The target is methionine--tRNA ligase from Bacteria candidate phyla.

Target sequence: MISIDEFKKTELKVGKVLKVEEIEGLDKLYKLTVDLGEEKPRTILAGVKQFLKPKDLKNKNIVVVANLEPKEVRGVLSEGMLLAAEDEKGQPTLISPVAKVSPGTVIR

Starting nanobody, numbered sequentially rather than by an antibody scheme: QVQLVESGGGLVQPRGSLRLSCAASGFVWIILSMSWYRQAPGKEREMVSTIDLDRGSTNYSDSVKGRFTISRDNAKNTVYLHMNSLKPEDTAVYYCNAETLHYSPWGQGTQVTVSS

A model of the two together, with the target as the first chain:
């Protein structure tokens, strides 16, 4: 179990996927450009390439862990974490607001 | 959570062979590479072999090149370490490690003992 104070350290936000890029030679990763309501959009890597097409992501709202330490992966600095659920087939499915909200909306 | 379970360890004679398995479960689609490490008593844990599931490349430590082969079975979410020409100095606990986008879980280890 965790305390509410521990949970409050995590910043969850709605992000809007502006752009989905493939990285040459990488079969699992997309490079996402994500609007989090900040001065500049972020680069976020997502391991969903074998399951989702760019059209399934572009212009979609996603849930982002926004205060994760940036990490360089396969030569790209990733500035957050996309949240996904695992379906009954062990495949990723996106988590998104059921109603329209703006990029950067805080999730609690 | 990605969970890793090693199996296949045991007692084997010198110049013998053994196959270790590392089965992954839970959110396996986030795994980018899988590695075997080993730790002998009184020694530091050392890398043995790595397979990059994104790029498809493999790598081996000098001490095992030509004797060990890492392979994968994607349908079973399992990586294997095929160990041939075993020597007493290969005696160790062998650990599986996965590199994901965000963290690097370890298995519990499996003992390999090569009799002298």
């Amino acid at each position: 179990m965790i305390s509410i104070d521990e949970f409050k350290k995590t910043e969850l936000k709605v992000g809007k996927v502006l752009k989905v890029e493939e990285i040459e030679g990488l079969d699992k990763l997309y490079k996402l450009t994500v609007d989090l309501g900040e001065e500049k959009p972020r680069t976020i890597l997502a391991g969903v390439k074998q399951f989702l097409k760019p059209k399934d992501l572009k212009n979609k709202n996603i849930v982002v862990v926004a205060n994760l330490e940036p990490k360089e992966v396969r030569g790209v600095l990733s500035e957050g974490m996309l949240l996904a659920a695992e379906d009954e087939k062990g495949q990723p499915t996106l988590i998104s607001p059921v109603a329209k909200v703006s990029p950067g909306t805080v999730i609690r | 959570q990605v969970q890793l379970v090693e199996s296949g360890g045991g007692l084997v004679q010198p110049r013998g062979s053994l196959r270790l398995s590392c089965a992954a479960s839970g959110f396996v689609w986030i795994i980018l590479s899988m590695s075997w490490y080993r730790q002998a008593p009184g020694k530091e844990r050392e890398m043995v072999s790595t397979i990059d599931l994104d790029r498809g490349s493999t790598n081996y430590s000098d001490s095992v090149k030509g004797r060990f082969t890492i392979s994968r079975d994607n349908a079973k979410n399992t990586v294997y370490l095929h160990m041939n020409s075993l020597k007493p100095e290969d005696t160790a606990v062998y650990y599986c490690n996965a590199e994901t986008l965000h963290y690097s879980p370890w298995g519990q280890g499996t003992q390999v003992t090569v009799s002298s």

Every structure and outcome here comes from computational prediction, with nothing measured in an assay.

The first candidate carries G26W, F27Q, W29N and I31L in CDR1, and ranks far worse than the starting design. Binder Trp29 had rested against target Phe51, Gln91 and Pro92, and binder Phe27 against target Glu86. Replacing the tryptophan with a small amide plausibly removes needed packing, though no reliable pose remains to inspect.

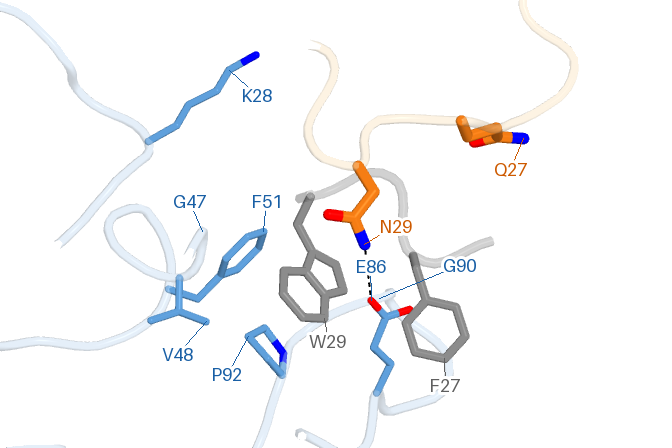
W29N and F27Q near target Phe51, Glu86 and Pro92, with old side chains gray, new ones orange and target residues blue. Each close-up shows one of several predicted models, with close polar atoms joined by dashes; the description keeps to bonds found in a majority of the models.

With L32A, D54A, E99W and H102F, predicted affinity is much lower. Binder Glu99 had formed a salt bridge with target Arg74, while binder Asp54 hydrogen-bonded to the backbone of target Asp27 and Lys28. Neither replacement offers a carboxylate, which may be why the nanobody finds no convincing position.

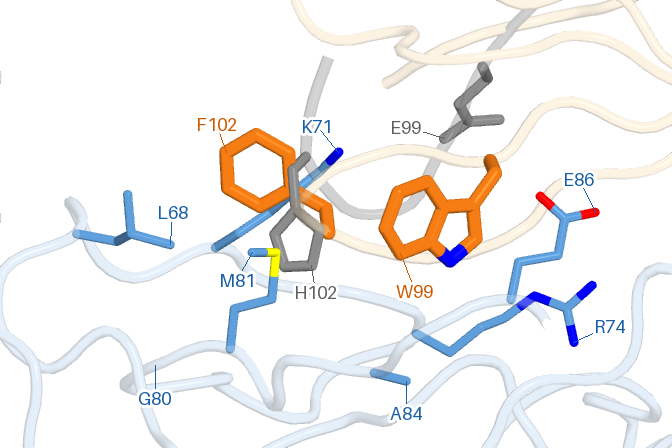
H102F and E99W beside target Lys71, Arg74 and Met81.

Combining F27Y, D52Y, D54F and E99T ranks far worse. Binder Asp52 and Glu99, the partners of target Arg74, are both gone, and the nanobody docks differently. Its Tyr52 now meets target Gln50 and Phe51, and its Phe54 meets target Glu86 and Gly90, apparently a poor exchange for the charge pairing.

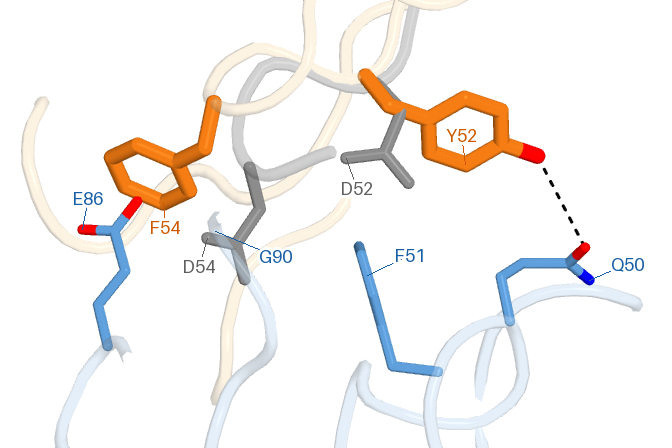
D54F and D52Y with target Gln50, Phe51, Glu86 and Gly90, the parent overlaid on the candidate's pose.

V28T, W29F, E99D and H102Y lower predicted affinity. The binder's smaller Phe29 keeps no stable contact, and its Asp99 pairs with target Lys71 instead of Arg74. Binder Tyr102 reaches target Leu68 as well as Met81, but any benefit seems outweighed.

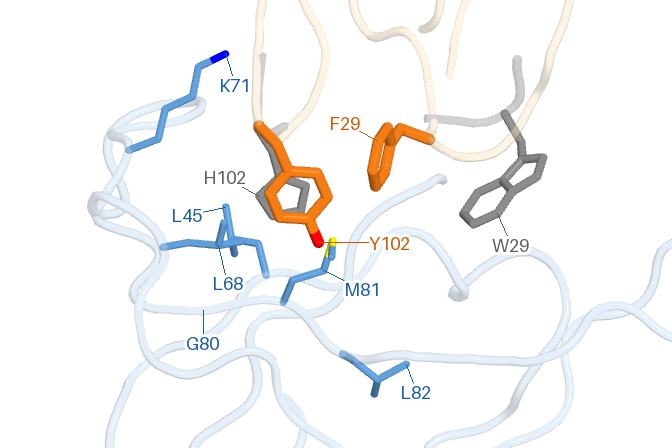
W29F and H102Y with target Leu68, Lys71 and Met81, the parent overlaid on the candidate's pose.

The CDR2 pair D52T and D54G ranks far worse. It removes the salt bridge from binder Asp52 to target Arg74, along with the side chain that held the backbone of target Asp27 and Lys28. Placement becomes uncertain, suggesting that at least one of these binder aspartates anchors the loop.

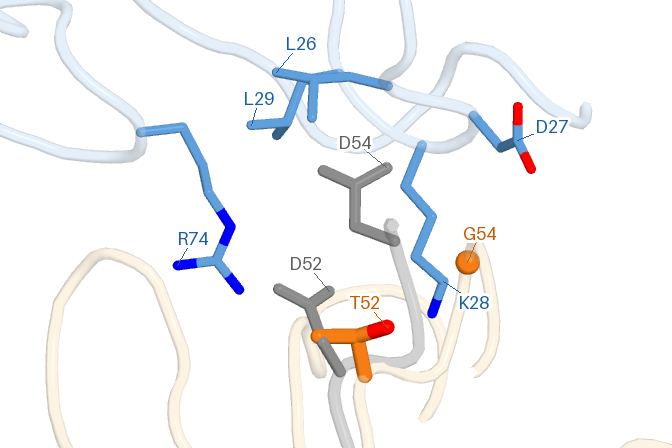
D54G and D52T overlaid on the parent's pose, near target Asp27, Lys28 and Arg74.

With I31T, D52R, D54E and R55L, predicted affinity falls sharply. There is no dependable pose, but in the old arrangement binder Arg52 would face target Arg74, turning attraction into repulsion. Binder Glu54 keeps its charge yet may be too long for the original hydrogen bonds.

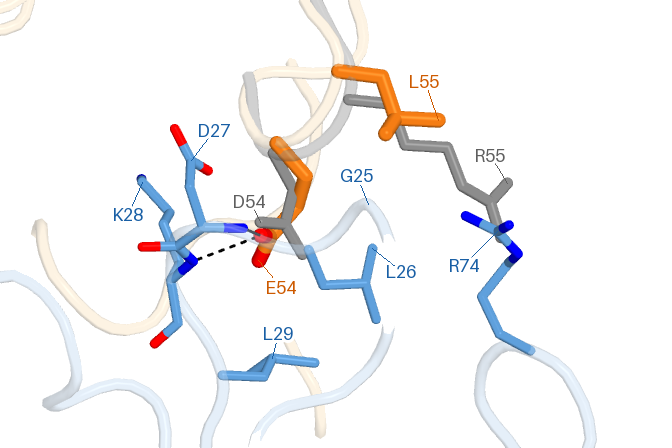
D54E and R55L beside target Leu26, Asp27 and Lys28.

A candidate with V28L and D54L ranks worse. Binder Leu54 lies against target Leu26, Lys28, Leu29 and Arg74, so a hydrophobic side chain fits here, but it cannot accept hydrogen bonds as aspartate did. That loss probably matters more than the change at binder position 28, which only grazes the target.

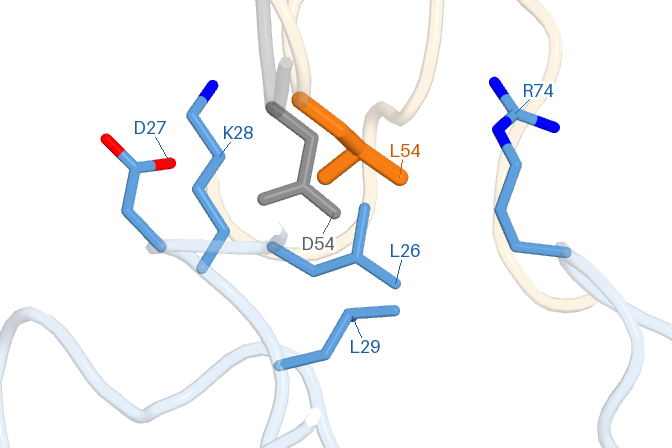
D54L among target Leu26, Asp27, Lys28, Leu29 and Arg74.

W29F, R55G, E99D and H102Y give much lower predicted affinity, and the complex is poorly defined. Three of these mutations did less harm alongside V28T. The difference may lie in R55G, which removes a contact with target Leu26 and could loosen CDR2.

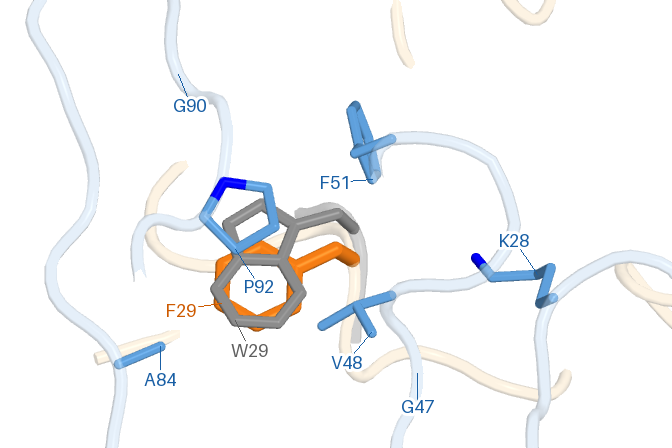
W29F near target Val48, Phe51 and Pro92.

Next come I31P and L53Q, which rank far worse. Binder Ile31 had hydrogen-bonded through its backbone to target Lys28, which binder Leu53 only brushed. Proline restricts the backbone and lacks an amide hydrogen, so a distorted CDR1 could explain the uncertain docking.

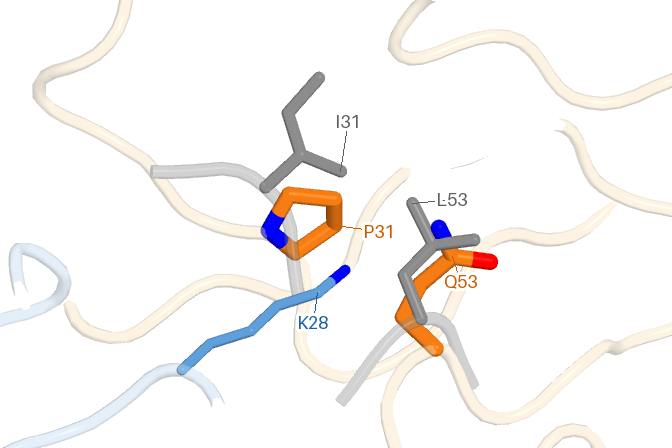
I31P and L53Q beside target Lys28.

For F27L, I31E, D52E and L101K, predicted affinity is far lower. Binder Leu101 had nestled among target Leu29, Leu45, Ala46 and Val73, a nonpolar patch where burying lysine should be costly. With four mutations and no trustworthy pose, that is only one possible cause.

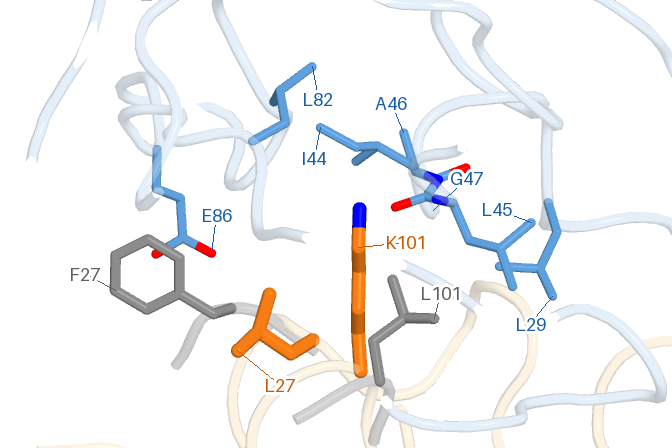
L101K and F27L overlaid on the parent's pose, near target Leu29, Leu45 and Glu86.

S33P with D52L ranks far worse, leaving no settled complex. Leucine is close to aspartate in shape but cannot form the salt bridge to target Arg74. Binder Ser33 scarcely reached that arginine, though proline there could disturb the fold.

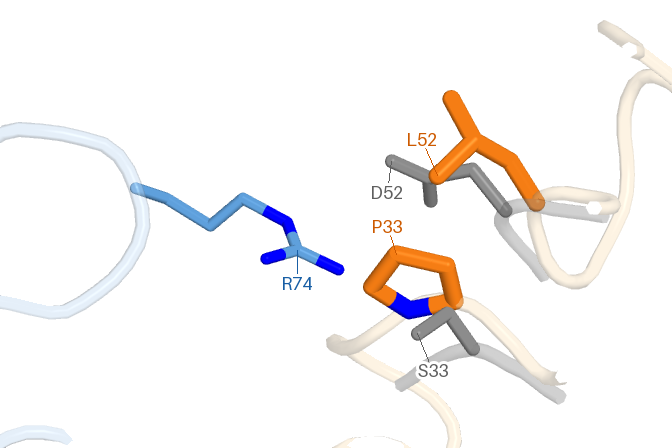
D52L and S33P overlaid on the parent's pose, beside target Arg74.

The set I31V, L53R, E99D and H102F greatly lowers predicted affinity. No clear pose emerges to explain it. Possibly binder Arg53 sits uncomfortably near the positive target Lys28, while the shorter binder Asp99 struggles to reach target Arg74.

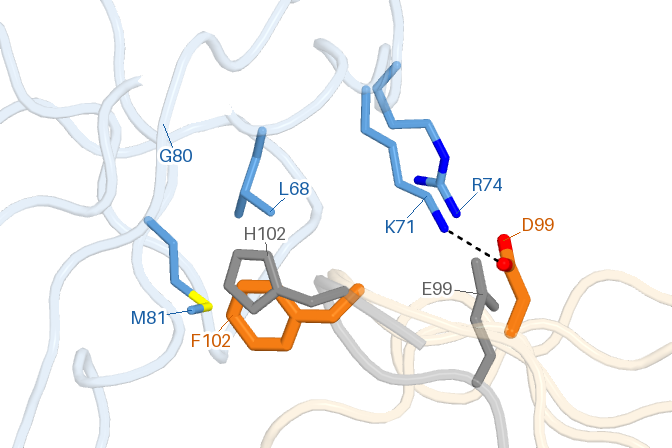
H102F and E99D near target Leu68, Lys71, Arg74 and Met81.

Introducing S33Y and E99F ranks far worse. Both put bulky rings where the binder faced target Arg74, and E99F also removes a salt bridge. Crowding or lost charge could account for the unreliable placement.

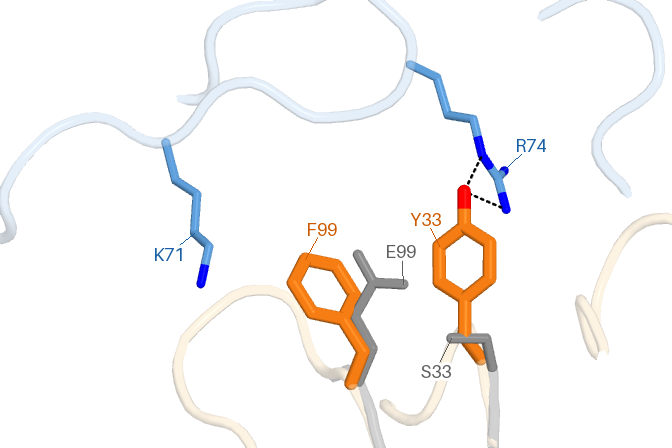
E99F and S33Y beside target Lys71 and Arg74.

With R55K and Y103D, predicted affinity is higher. Binder Lys55 still touches target Leu26, without the close approach of like charges that arginine made with target Arg74. Binder Asp103 only skims target Lys71, but binder Thr100 gains a backbone hydrogen bond to that lysine. Either mutation may improve the electrostatic match, and both enter the parent sequence.

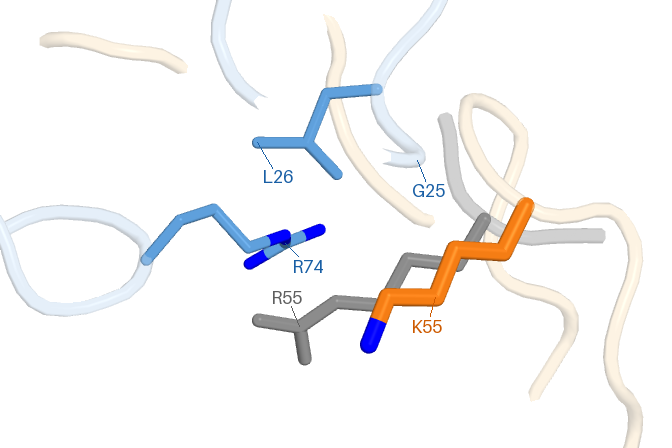
R55K with target Gly25, Leu26 and Arg74.

Against this new parent sequence, L32F, D52S, L53S and E99L rank far worse. Again both acidic partners of target Arg74 disappear, and again the nanobody reorients, its Phe32 moving to target Ala85, Glu86, Gln91 and Pro92. The acids appear to help set the docking orientation.

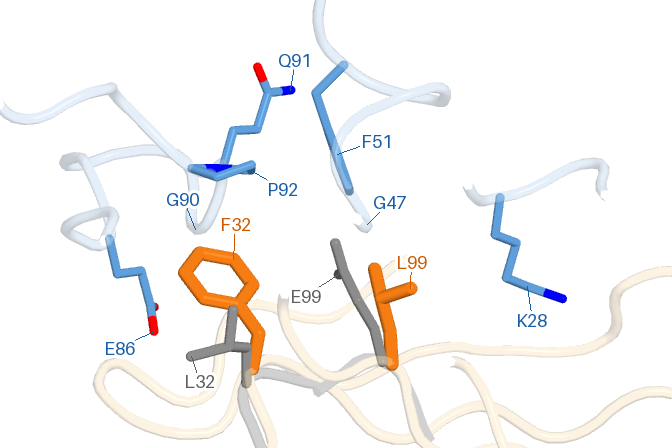
L32F and E99L with target Lys28, Gly47, Glu86 and Pro92, the parent overlaid on the candidate's pose.

D52F, L53V, T100H and L101I bring much lower predicted affinity and no credible pose. Losing the salt bridge from binder Asp52 is the familiar suspect. The CDR3 mutations could also upset the backbone bond to target Lys71 and the fit against target Leu29, Ala46 and Val73.

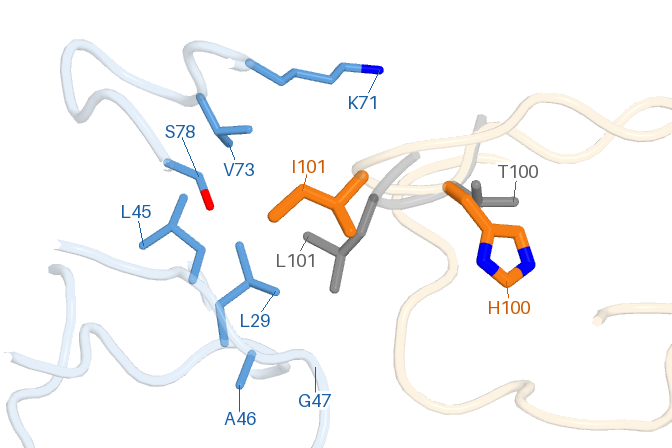
L101I and T100H near target Leu29, Ala46, Lys71 and Val73.

The pair W29Y and H102Y ranks worse. Binder Tyr29 retains target Phe51 and Pro92 but gives up Gly47, Glu86 and Gln91, which tryptophan covered in the parent sequence. Since binder Tyr102 adds contact with target Leu68, the smaller ring at position 29 is the likelier cause.

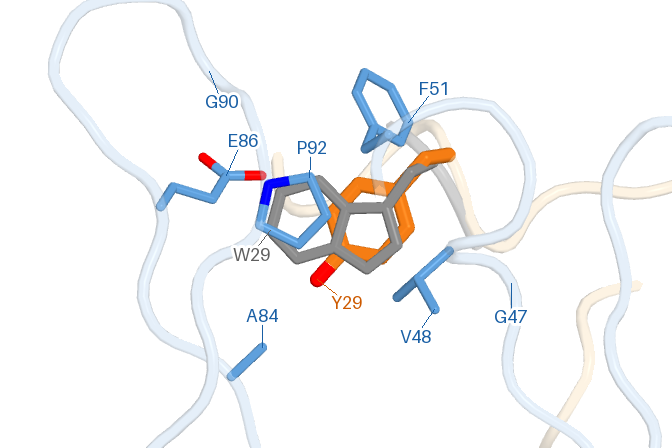
W29Y among target Gly47, Phe51, Glu86 and Pro92.

For the candidate with F27L, D54P, T100I and L101Q, predicted affinity is much lower. Binder Pro54 cannot reproduce aspartate's hydrogen bonds to the backbone of target Asp27 and Lys28, and binder Gln101 would put a polar group against target Leu29, Ala46 and Val73. Either could be responsible, but the docking is too uncertain to tell.

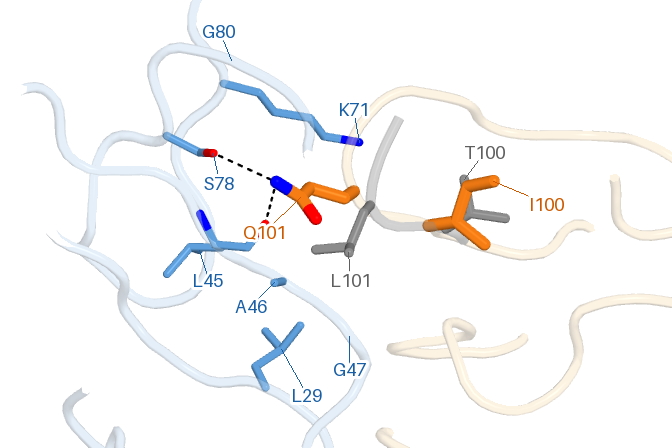
L101Q and T100I near target Leu29, Leu45, Ala46 and Lys71.

G26I, F27A, L53F and H102Y together rank better and are kept. Binder Tyr102 again spans target Leu68 and Met81, while binder Phe53 hardly engages. The binder's Ile26 and Ala27 make no lasting contact, yet CDR1 seems to resettle: its Val28 gains a backbone hydrogen bond to target Lys28, and its Trp29 adds target Val48 and Ala84. These gains apparently outweigh binder Leu32 and Glu99 leaving target Arg74, and binder Lys55 leaving target Leu26, although no single mutation can be credited.

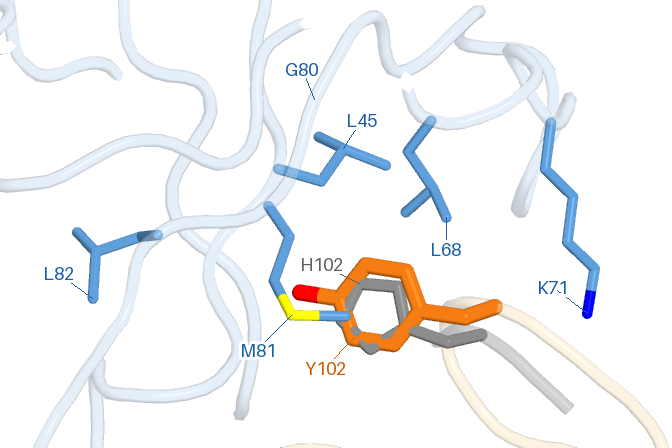
H102Y beside target Leu68, Lys71 and Met81.

That candidate is the best overall, carrying G26I, F27A, L53F, R55K, H102Y and Y103D. It ranks far better than the starting design, and its interface is predicted with moderate confidence.

Final sequence: QVQLVESGGGLVQPRGSLRLSCAASIAVWIILSMSWYRQAPGKEREMVSTIDFDKGSTNYSDSVKGRFTISRDNAKNTVYLHMNSLKPEDTAVYYCNAETLYDSPWGQGTQVTVSS

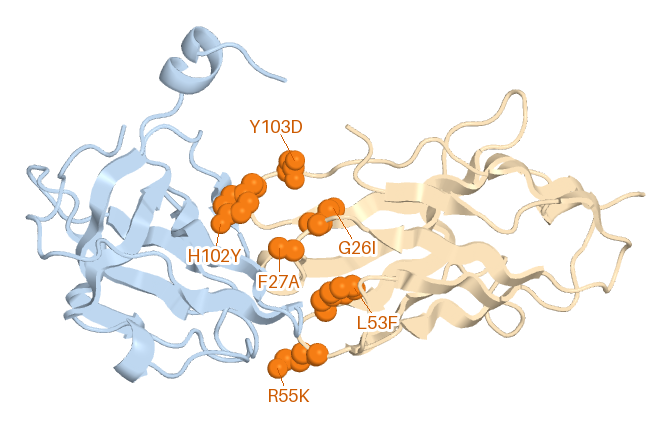
The whole final complex, with the target pale blue, the binder pale orange and the side chains that differ from the start as orange spheres.

The predictions favor a binder that meets this target's basic residues with acids. Binder Asp52 pairs with target Arg74, and binder Glu99 ends up paired with target Lys71, which also bonds to the backbone of binder Thr100. Binder Asp54 supplies a short hydrogen-bond acceptor for the backbone of target Asp27 and Lys28. Every candidate that replaces one of these three acids ranks worse, even with another acid, though each carries other mutations too. Lysine appears to suit binder position 55, where it finally pairs with target Asp27 and bonds to the backbone of target Gly25.

For packing, the predictions favor tryptophan at binder position 29, broad enough to cover target Val48, Phe51, Ala84 and Pro92, and leucines at binder positions 32 and 101 against target Val73. Tyrosine at binder position 102 reaches target Leu68 and Met81, but does not rescue candidates that lose Trp29. Binder positions 26, 27, 53 and 103 make little direct contact in the final design and seem to leave room for change. The changes to avoid, by these predictions, are removing the acids, shrinking Trp29, putting a polar or charged side chain at position 101, and introducing proline into the contacting loops.